The target is a phage transcriptional regulator from Enterobacterales.

Target sequence: MTYDAKSIRILREDEIKQFDWHWAEELAHEHILPLDWVKRGFEASRRLGIEPEFFVNKYILKQDLPKNDEFEQVFIEVLKEDRKKSQNTL

Starting minibinder sequence: LNKRQARREIRRQARARGRAAVEHGGLPPDEAQELVRIAADSADRYLDRADIPDRPSPEGDRILRTFINNRMDITDFLLNWGVERARRRRAAAQ

Backbone model:
């Protein structure tokens, strides 16, 4: 079934997460990266309200872009939260 | 090189980087240990799902070495962030 661009609708939060997860899987496979690292980068981007493309371009593709201190802080927080959750679900 | 050896090497190199961040970067040892653990403890479905045989091969070696290098870039990101934050805390206390 061909997607009809004229019927574009606003995505729900769960649909956005599925899109992010699919893209994260492609990036992790293509660049030989830990999948959860990429997922946490997307999660941090969404939390801060910036485009995930910045994270991809700066930190996966290693492009010469300015640091974003706020993003790095949020990303570290998300990584710490994820580690804590993994330990609690033993 | 196999998956188990790659995981062992990641841990070894990450710990060495953590020690260097303490010794040369002024990062408190407890903070370095936490950041190294975060780097090592990231869930890693790619390596678990990768069809890399236990018997070494050139293709497997290339994939695993690339993965190790990328994990070290992640470790450096975390530790450099920690070192800079510690530096800012010391400067603010003066």
């Amino acid at each position: 079934m061909t997607y009809d661009a004229k019927s574009i609708r606003i995505l729900r939060e769960d649909e956005i997460k599925q899109f992010d997860w699919h893209w994260a899987e492609e990036l992790a496979h293509e660049h030989i990266l830990p999948l959860d690292w990429v997922k946490r980068g997307f999660e941090a981007s969404r939390r801060l309200g910036i485009e995930p493309e910045f994270f991809v371009n700066k930190y996966i593709l290693k492009q010469d872009l300015p640091k974003n201190d706020e993003f790095e802080q949020v990303f570290i927080e998300v990584l710490k939260e994820d580690r804590k959750k993994s330990q609690n679900t033993l | 090189l196999n998956k188990r050896q790659a995981r062992r090497e990641i841990r070894r190199q990450a710990r060495a980087r953590g020690r260097a961040a303490v010794e040369h970067g002024g990062l408190p040892p407890d903070e370095a240990q936490e950041l190294v653990r975060i780097a090592a403890d990231s869930a890693d479905r790619y390596l678990d799902r990768a069809d890399i045989p236990d018997r070494p091969s050139p293709e497997g070696d290339r994939i695993l070495r690339t993965f190790i290098n990328n994990r070290m870039d992640i470790t450096d990101f975390l530790l450099n962030w920690g070192v800079e934050r510690a530096r800012r805390r010391r400067a603010a206390a003066q």

Every complex described here is a computed model, and every binding outcome is a prediction drawn from such models rather than a measurement.

What happens when the starting binder takes R37→D in helix 2 and W81→Y in helix 3? The variant scores below the start, which remains the best design so far. Originally, binder R37 lies against target R83 despite their shared positive charge, and binder W81 rests on target I76. The variant cannot be placed reliably on the target, so its contacts offer no explanation, and this step cannot separate the two edits.

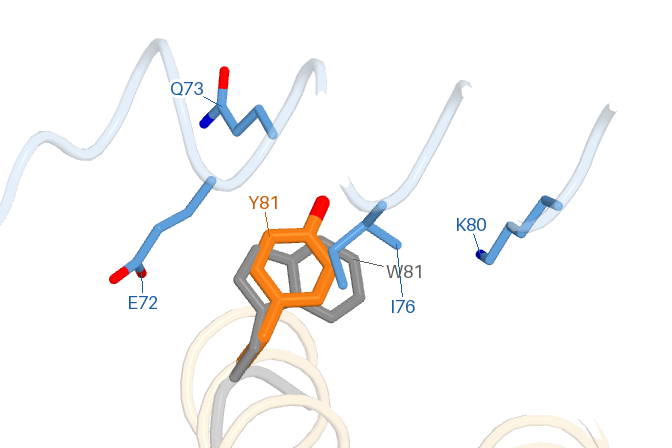
W81→Y, with the old side chain in gray, the new one in orange, and target E72, Q73, I76 and K80 in blue. These views use one predicted model apiece and draw its polar contacts as dashes; the discussion ignores those that don't recur across predictions.

How does Y46→I, in helix 2, fare on its own? Its predicted effect is strongly negative, and the edit is dropped. The tyrosine touches target I32, part of a hydrophobic loop, whereas the isoleucine variant has no dependable modeled position. Both side chains offer nonpolar surface, so the likely difference is the reach and flat shape of the aromatic ring.

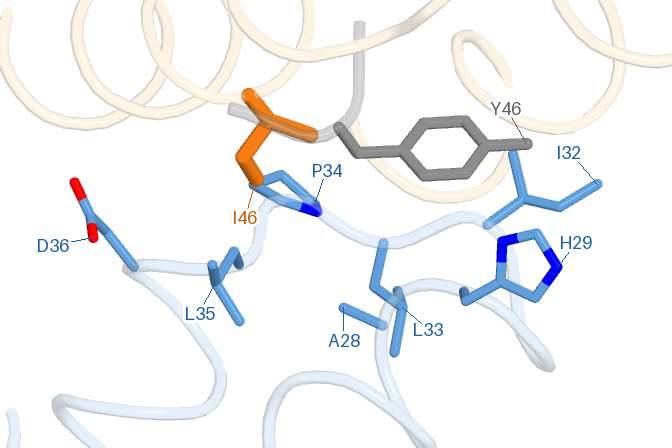
Y46→I laid onto the earlier design's pose, with target A28, H29 and I32 through D36.

What does S42→L do, a turn earlier on the same helix? It gives a better predicted binder, which becomes the best design so far. Serine has no steady partner, while leucine reaches target P34, D36 and W37, probably filling unused space with nonpolar surface. Elsewhere, binder E34 gains a salt bridge to target K80 and binder R45 meets target D36, although binder L78 leaves target I76.

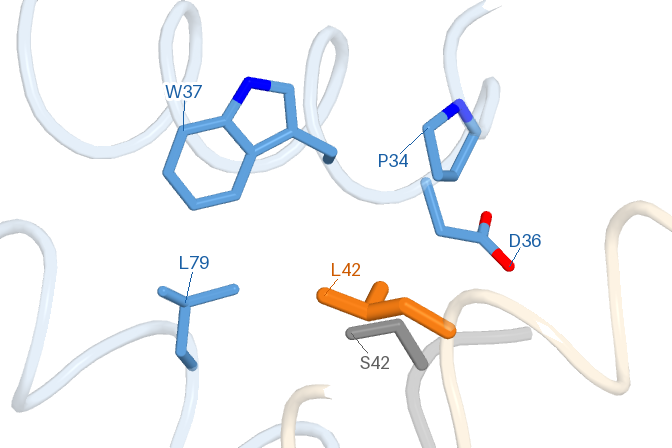
S42→L with target P34, D36, W37 and L79.

With L42 in place, what comes of R37→L in helix 2 plus R85→Q in helix 3? The pair scores above the best design so far, and both edits are carried forward. Leucine keeps the contact with target R83 without setting two positive charges side by side. Glutamine only grazes target Q73, to which binder R85 makes a hydrogen bond, and binder R45 now sits near the like-charged target R40. Relief of repulsion at target R83 is a plausible reason for the gain, but neither edit is tested alone.

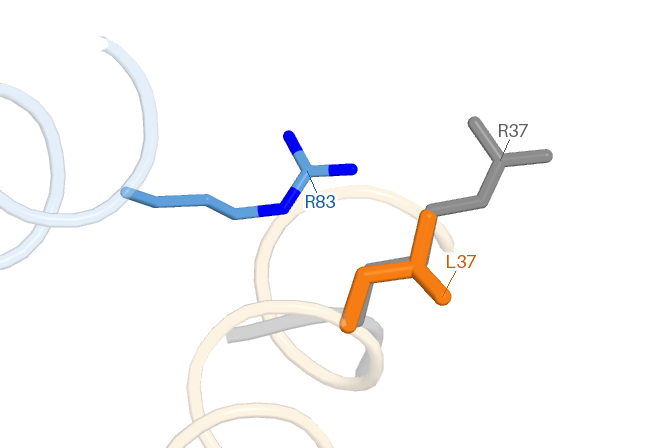
R37→L beside target R83.

How does the binder respond to R45→N together with W81→Y? The prediction is essentially unchanged, and neither edit is kept. Binder R45 forms salt bridges with target D36 and D82 but lies near target R40; asparagine replaces all this with a hydrogen bond to D36. Tyrosine at 81 keeps target I76 and adds E72 and Q73. Meanwhile, binder R49 loses its bridge to target D36, and binder Y46 gains contact with target I32. Gains and losses may cancel.

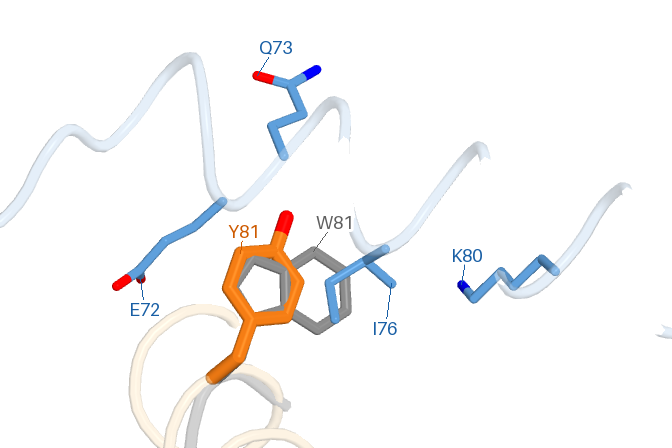
W81→Y with target E72, Q73, I76 and K80.

What is the effect of I74→V in helix 3? The variant is less likely to bind, by the model, so isoleucine stays. Binder I74 spans target P34 and W37, while valine, one carbon smaller, reaches only W37. This suggests a close fit in which even a conservative trim leaves a gap.

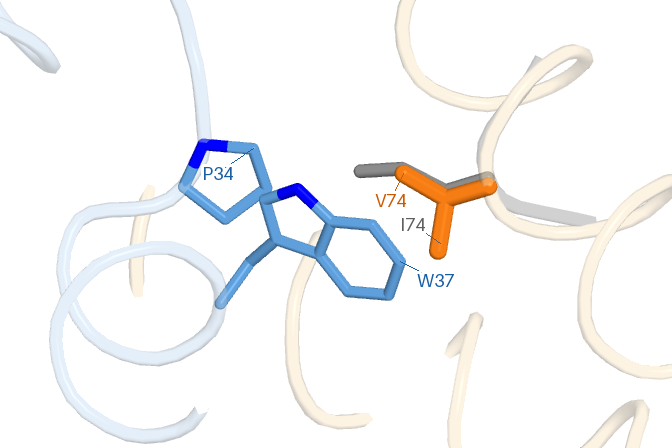
I74→V next to target P34 and W37.

Where do I38→E and L42→Y, both in helix 2, leave the design? It scores far below the best design so far, and both edits are discarded. Beforehand, binder I38 lies along target K80 and R83, and binder L42 sits against target P34, D36 and W37. Afterward, the model finds no trustworthy arrangement. Glutamate might seem suited to basic neighbors, but lysine and arginine also have long nonpolar stems that isoleucine can cover. Losing that cover, crowding position 42 with a ring, or both could be responsible.

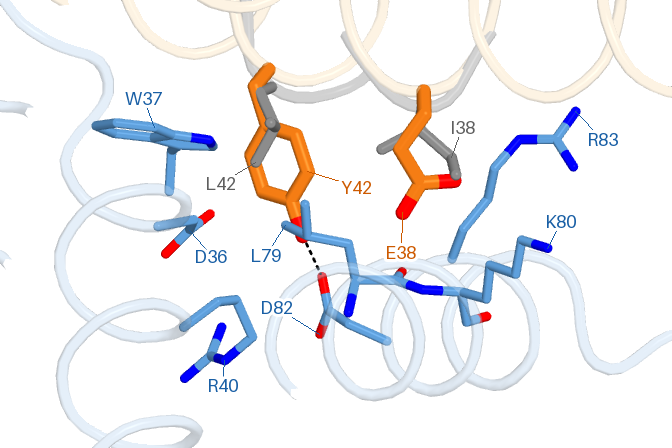
L42→Y and I38→E among target D36, W37, R40, L79, K80, D82 and R83.

What follows from L37→E, paired with R55→G in a binder loop? The predicted effect is negative, and the pair is set aside. Glutamate keeps leucine's contact with target R83 and adds a salt bridge, and binder R45 is no longer close to target R40. Position 55 has no steady target contact either way. The contacts therefore do not explain the decline; glycine may loosen the loop, or the new charge may be costly to shield from water.

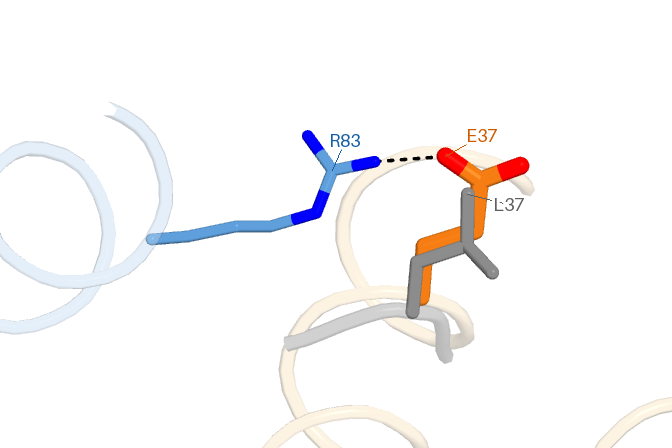
L37→E beside target R83.

How does R45→M compare with the best design so far? It makes a poorer predicted binder, so arginine is retained. Methionine still touches target D36 but cannot form the salt bridges to target D36 and D82, and the bridge from binder R49 disappears too. Since the earlier variant with a hydrogen-bonding asparagine holds level, this acidic patch seems to prefer a polar partner, though that comparison includes a second edit.

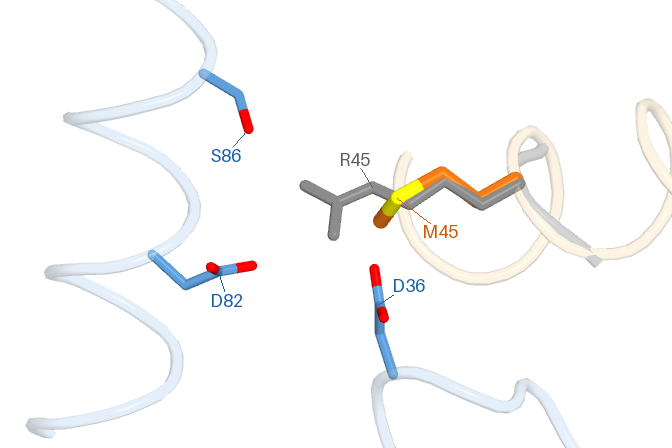
R45→M with target D36, D82 and S86.

What about R49→E, one turn further along helix 2? This step scores below the best design so far and is not carried forward. Arginine pairs with target D36, whereas glutamate finds no lasting contact. Reversing the charge does more than remove a salt bridge: it brings an acid toward an acidic part of the target, which may be the greater cost.

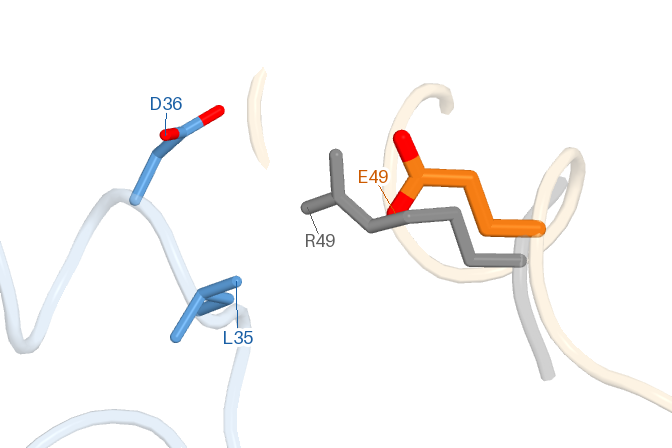
R49→E near target L35 and D36.

Toward the other end of helix 2, what does E34→N do? By the model, it leaves the design less likely to bind, and glutamate stays. Binder E34 both lies against target K80 and forms a salt bridge with it. The shorter, neutral asparagine does neither, so the loss may reflect reach as much as charge.

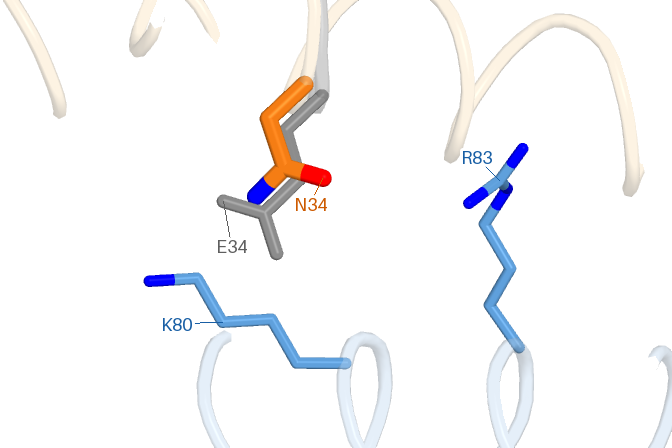
E34→N with target K80 and R83.

What is the result of R71→M in helix 3? The predicted effect is large and positive, and this variant becomes the best design so far. Although binder R71 touches target P34 in the starting complex, it has no steady partner going into this step. Methionine settles against that proline. A flexible, uncharged side chain probably suits the nonpolar ring, adding to the hydrophobic cluster that binder L42, F67 and I74 form around it.

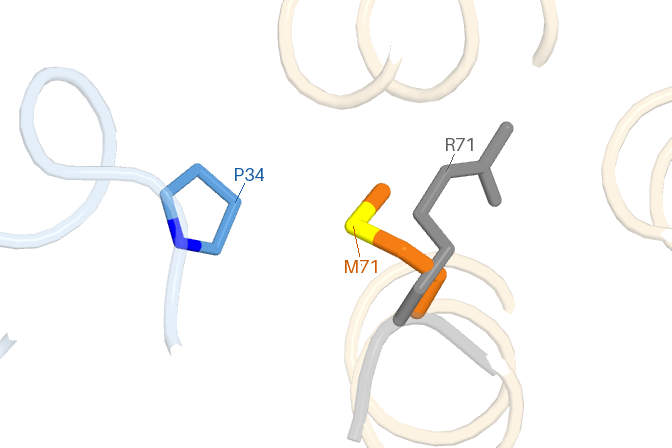
R71→M beside target P34.

With M71 carried forward, how does F67→L fare? It scores about level with the best design so far, which keeps phenylalanine. The ring, on helix 3, touches target I32 and P34, while leucine touches only I32. Binder I74 also loses target P34, but binder Y46 picks up target I32. The hydrophobic residues around this loop appear able to rearrange around a smaller neighbor.

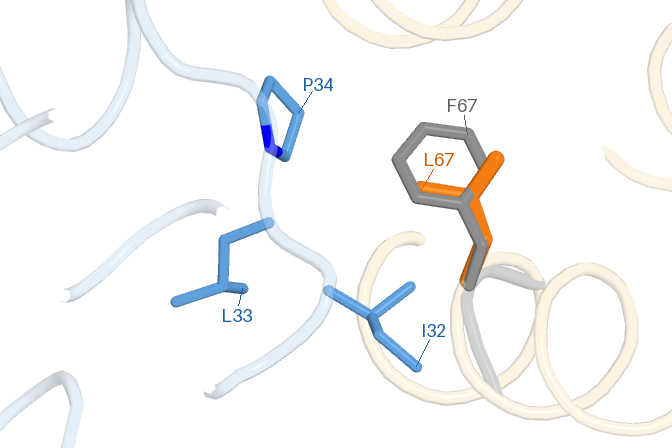
F67→L with target I32, L33 and P34.

What happens with F77→R, further along helix 3? The variant is about as likely to bind, by the model, and is not adopted. Phenylalanine nestles among target W37, Y59, E72, F75 and I76, and arginine retains only Y59. Binder L78 regains target I76, which may compensate in part, but the contacts do not fully explain why so much packing can go at no evident cost.

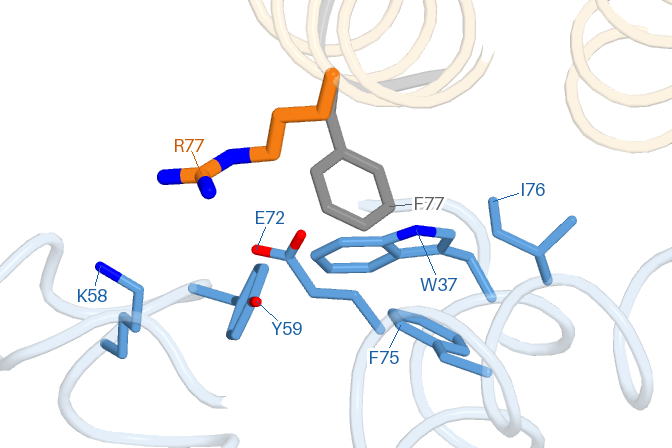
F77→R among target W37, K58, Y59, E72, F75 and I76.

How do E34→Q and R49→W act together? Their predicted effect is neutral, so the best design so far stands. Glutamine stays against target K80 without the salt bridge. Tryptophan trades the bridge to target D36 for contact with target A28, H29 and L35, and binder L42 gains target L79. The new packing may offset the lost charge pairs, or those pairs may matter little while position 34 keeps its length and position 49 is not acidic.

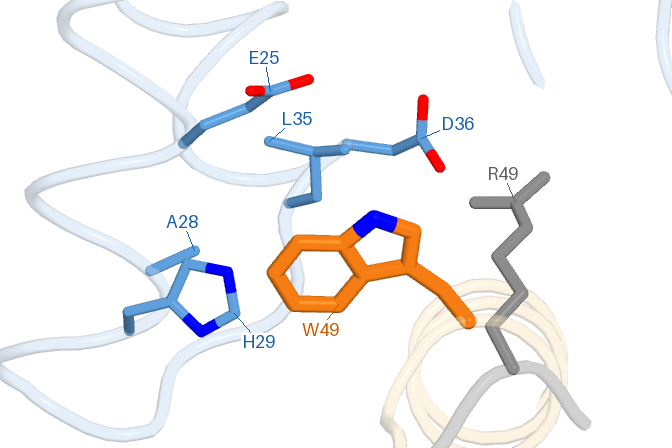
R49→W with target E25, A28, H29, L35 and D36.

What comes of H24→R in helix 1 along with T66→I in helix 3? The result is neither a better nor a poorer predicted binder, and both edits are left behind. Position 24 makes no steady contact with the target as either residue. At 66, threonine and isoleucine both touch target I32, so the more hydrophobic side chain finds no new partner.

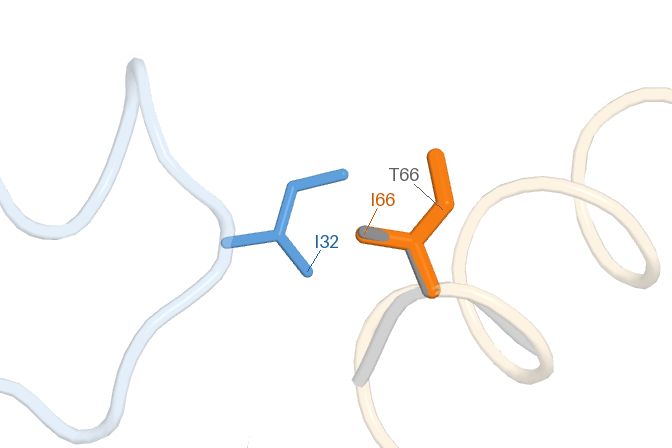
T66→I beside target I32.

How does the design take R49→S combined with W81→P? It scores much the same, and the pair is not kept. Serine gives up the bridge to target D36, while proline preserves tryptophan's contact with target I76. Binder D41 gains a salt bridge to target R83 and escapes the like charge of target D82; binder E34 loses its bridge to target K80, and binder F77 loses target W37. Proline usually strains a helix, so its apparent tolerance here deserves caution.

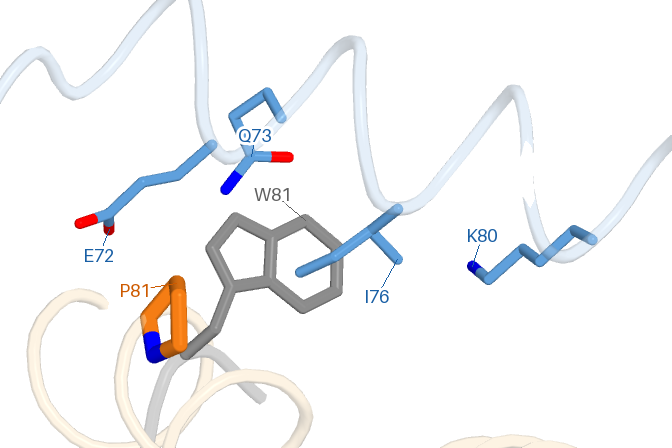
W81→P with target E72, Q73, I76 and K80.

What does F77→A do to the prediction? There is no appreciable change, and phenylalanine remains. Alanine holds none of the ring's contacts with target W37, Y59, E72, F75 and I76. As with arginine here, binder L78 comes into contact with target I76. The number of neighbors a residue has seems a weak guide to how much the prediction depends on it.

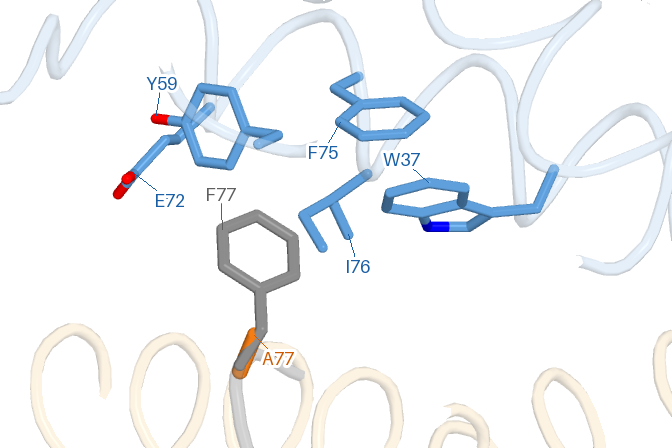
F77→A with target W37, Y59, E72, F75 and I76.

How does F77→Y compare? It is an equally good predicted binder, or nearly so, and the best design so far is unchanged. Tyrosine keeps the contacts with target W37, Y59, E72 and F75 but not I76. The site appears to accept the added hydroxyl without rewarding it.

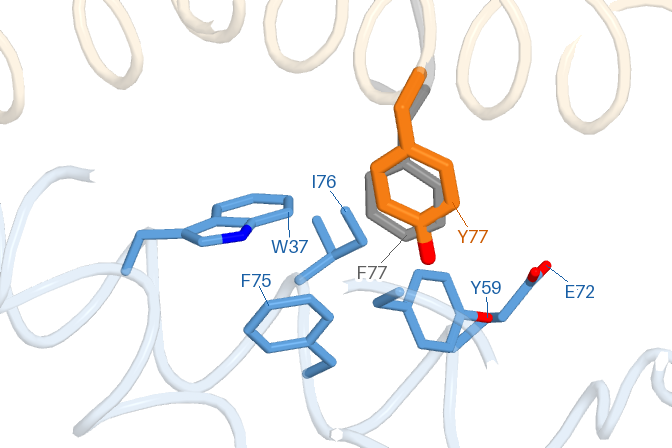
F77→Y with target W37, Y59, E72, F75 and I76.

The best design overall carries R37→L, S42→L, R71→M and R85→Q. It scores far above the start, and its interface is modeled with confidence.

Its sequence: LNKRQARREIRRQARARGRAAVEHGGLPPDEAQELVLIAADLADRYLDRADIPDRPSPEGDRILRTFINNMMDITDFLLNWGVEQARRRRAAAQ

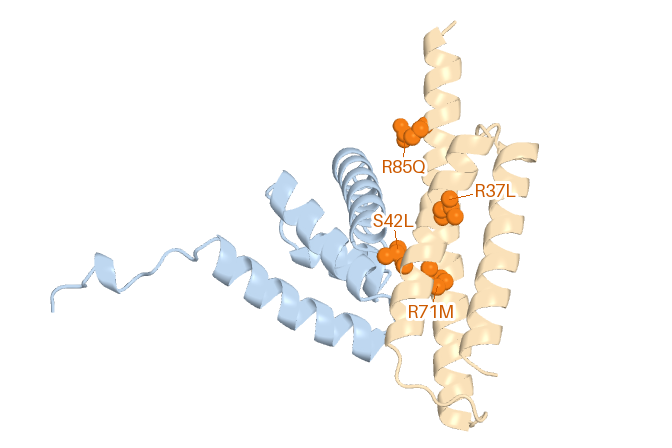
The whole final complex, with the target in pale blue, the binder in pale orange and the side chains that differ from the start as orange spheres.

What, then, does this target want from a binder? The predictions chiefly favor hydrophobic cover over the target's I32–P34 loop and nearby W37, supplied from binder helices 2 and 3. The clearest preferences are leucine over serine at binder position 42, methionine over arginine at 71, tyrosine over isoleucine at 46 and isoleucine over valine at 74. Position 67 accepts either phenylalanine or leucine.

Around that core, the predictions favor a side chain at binder position 34 long enough to reach target K80, and a polar partner for target D36 at 45, such as arginine. Nonpolar residues at 37 and 38 appear to suit target R83, although that evidence comes from paired edits. Binder N70 hydrogen-bonds to the backbone of target H31 and I32, and binder D73 and R88 form salt bridges with target K62 and D69 respectively, but their importance is untested. Binder position 77 tolerates very different side chains, and 66 and 81 look permissive in paired edits.

The predictions argue against shrinking binder positions 34, 46 and 74, placing methionine at 45, putting an acid at 49, or combining glutamate at 38 with tyrosine at 42. Acids at 37 also appear only in poorer predicted binders, each time alongside another edit, even when a new salt bridge forms.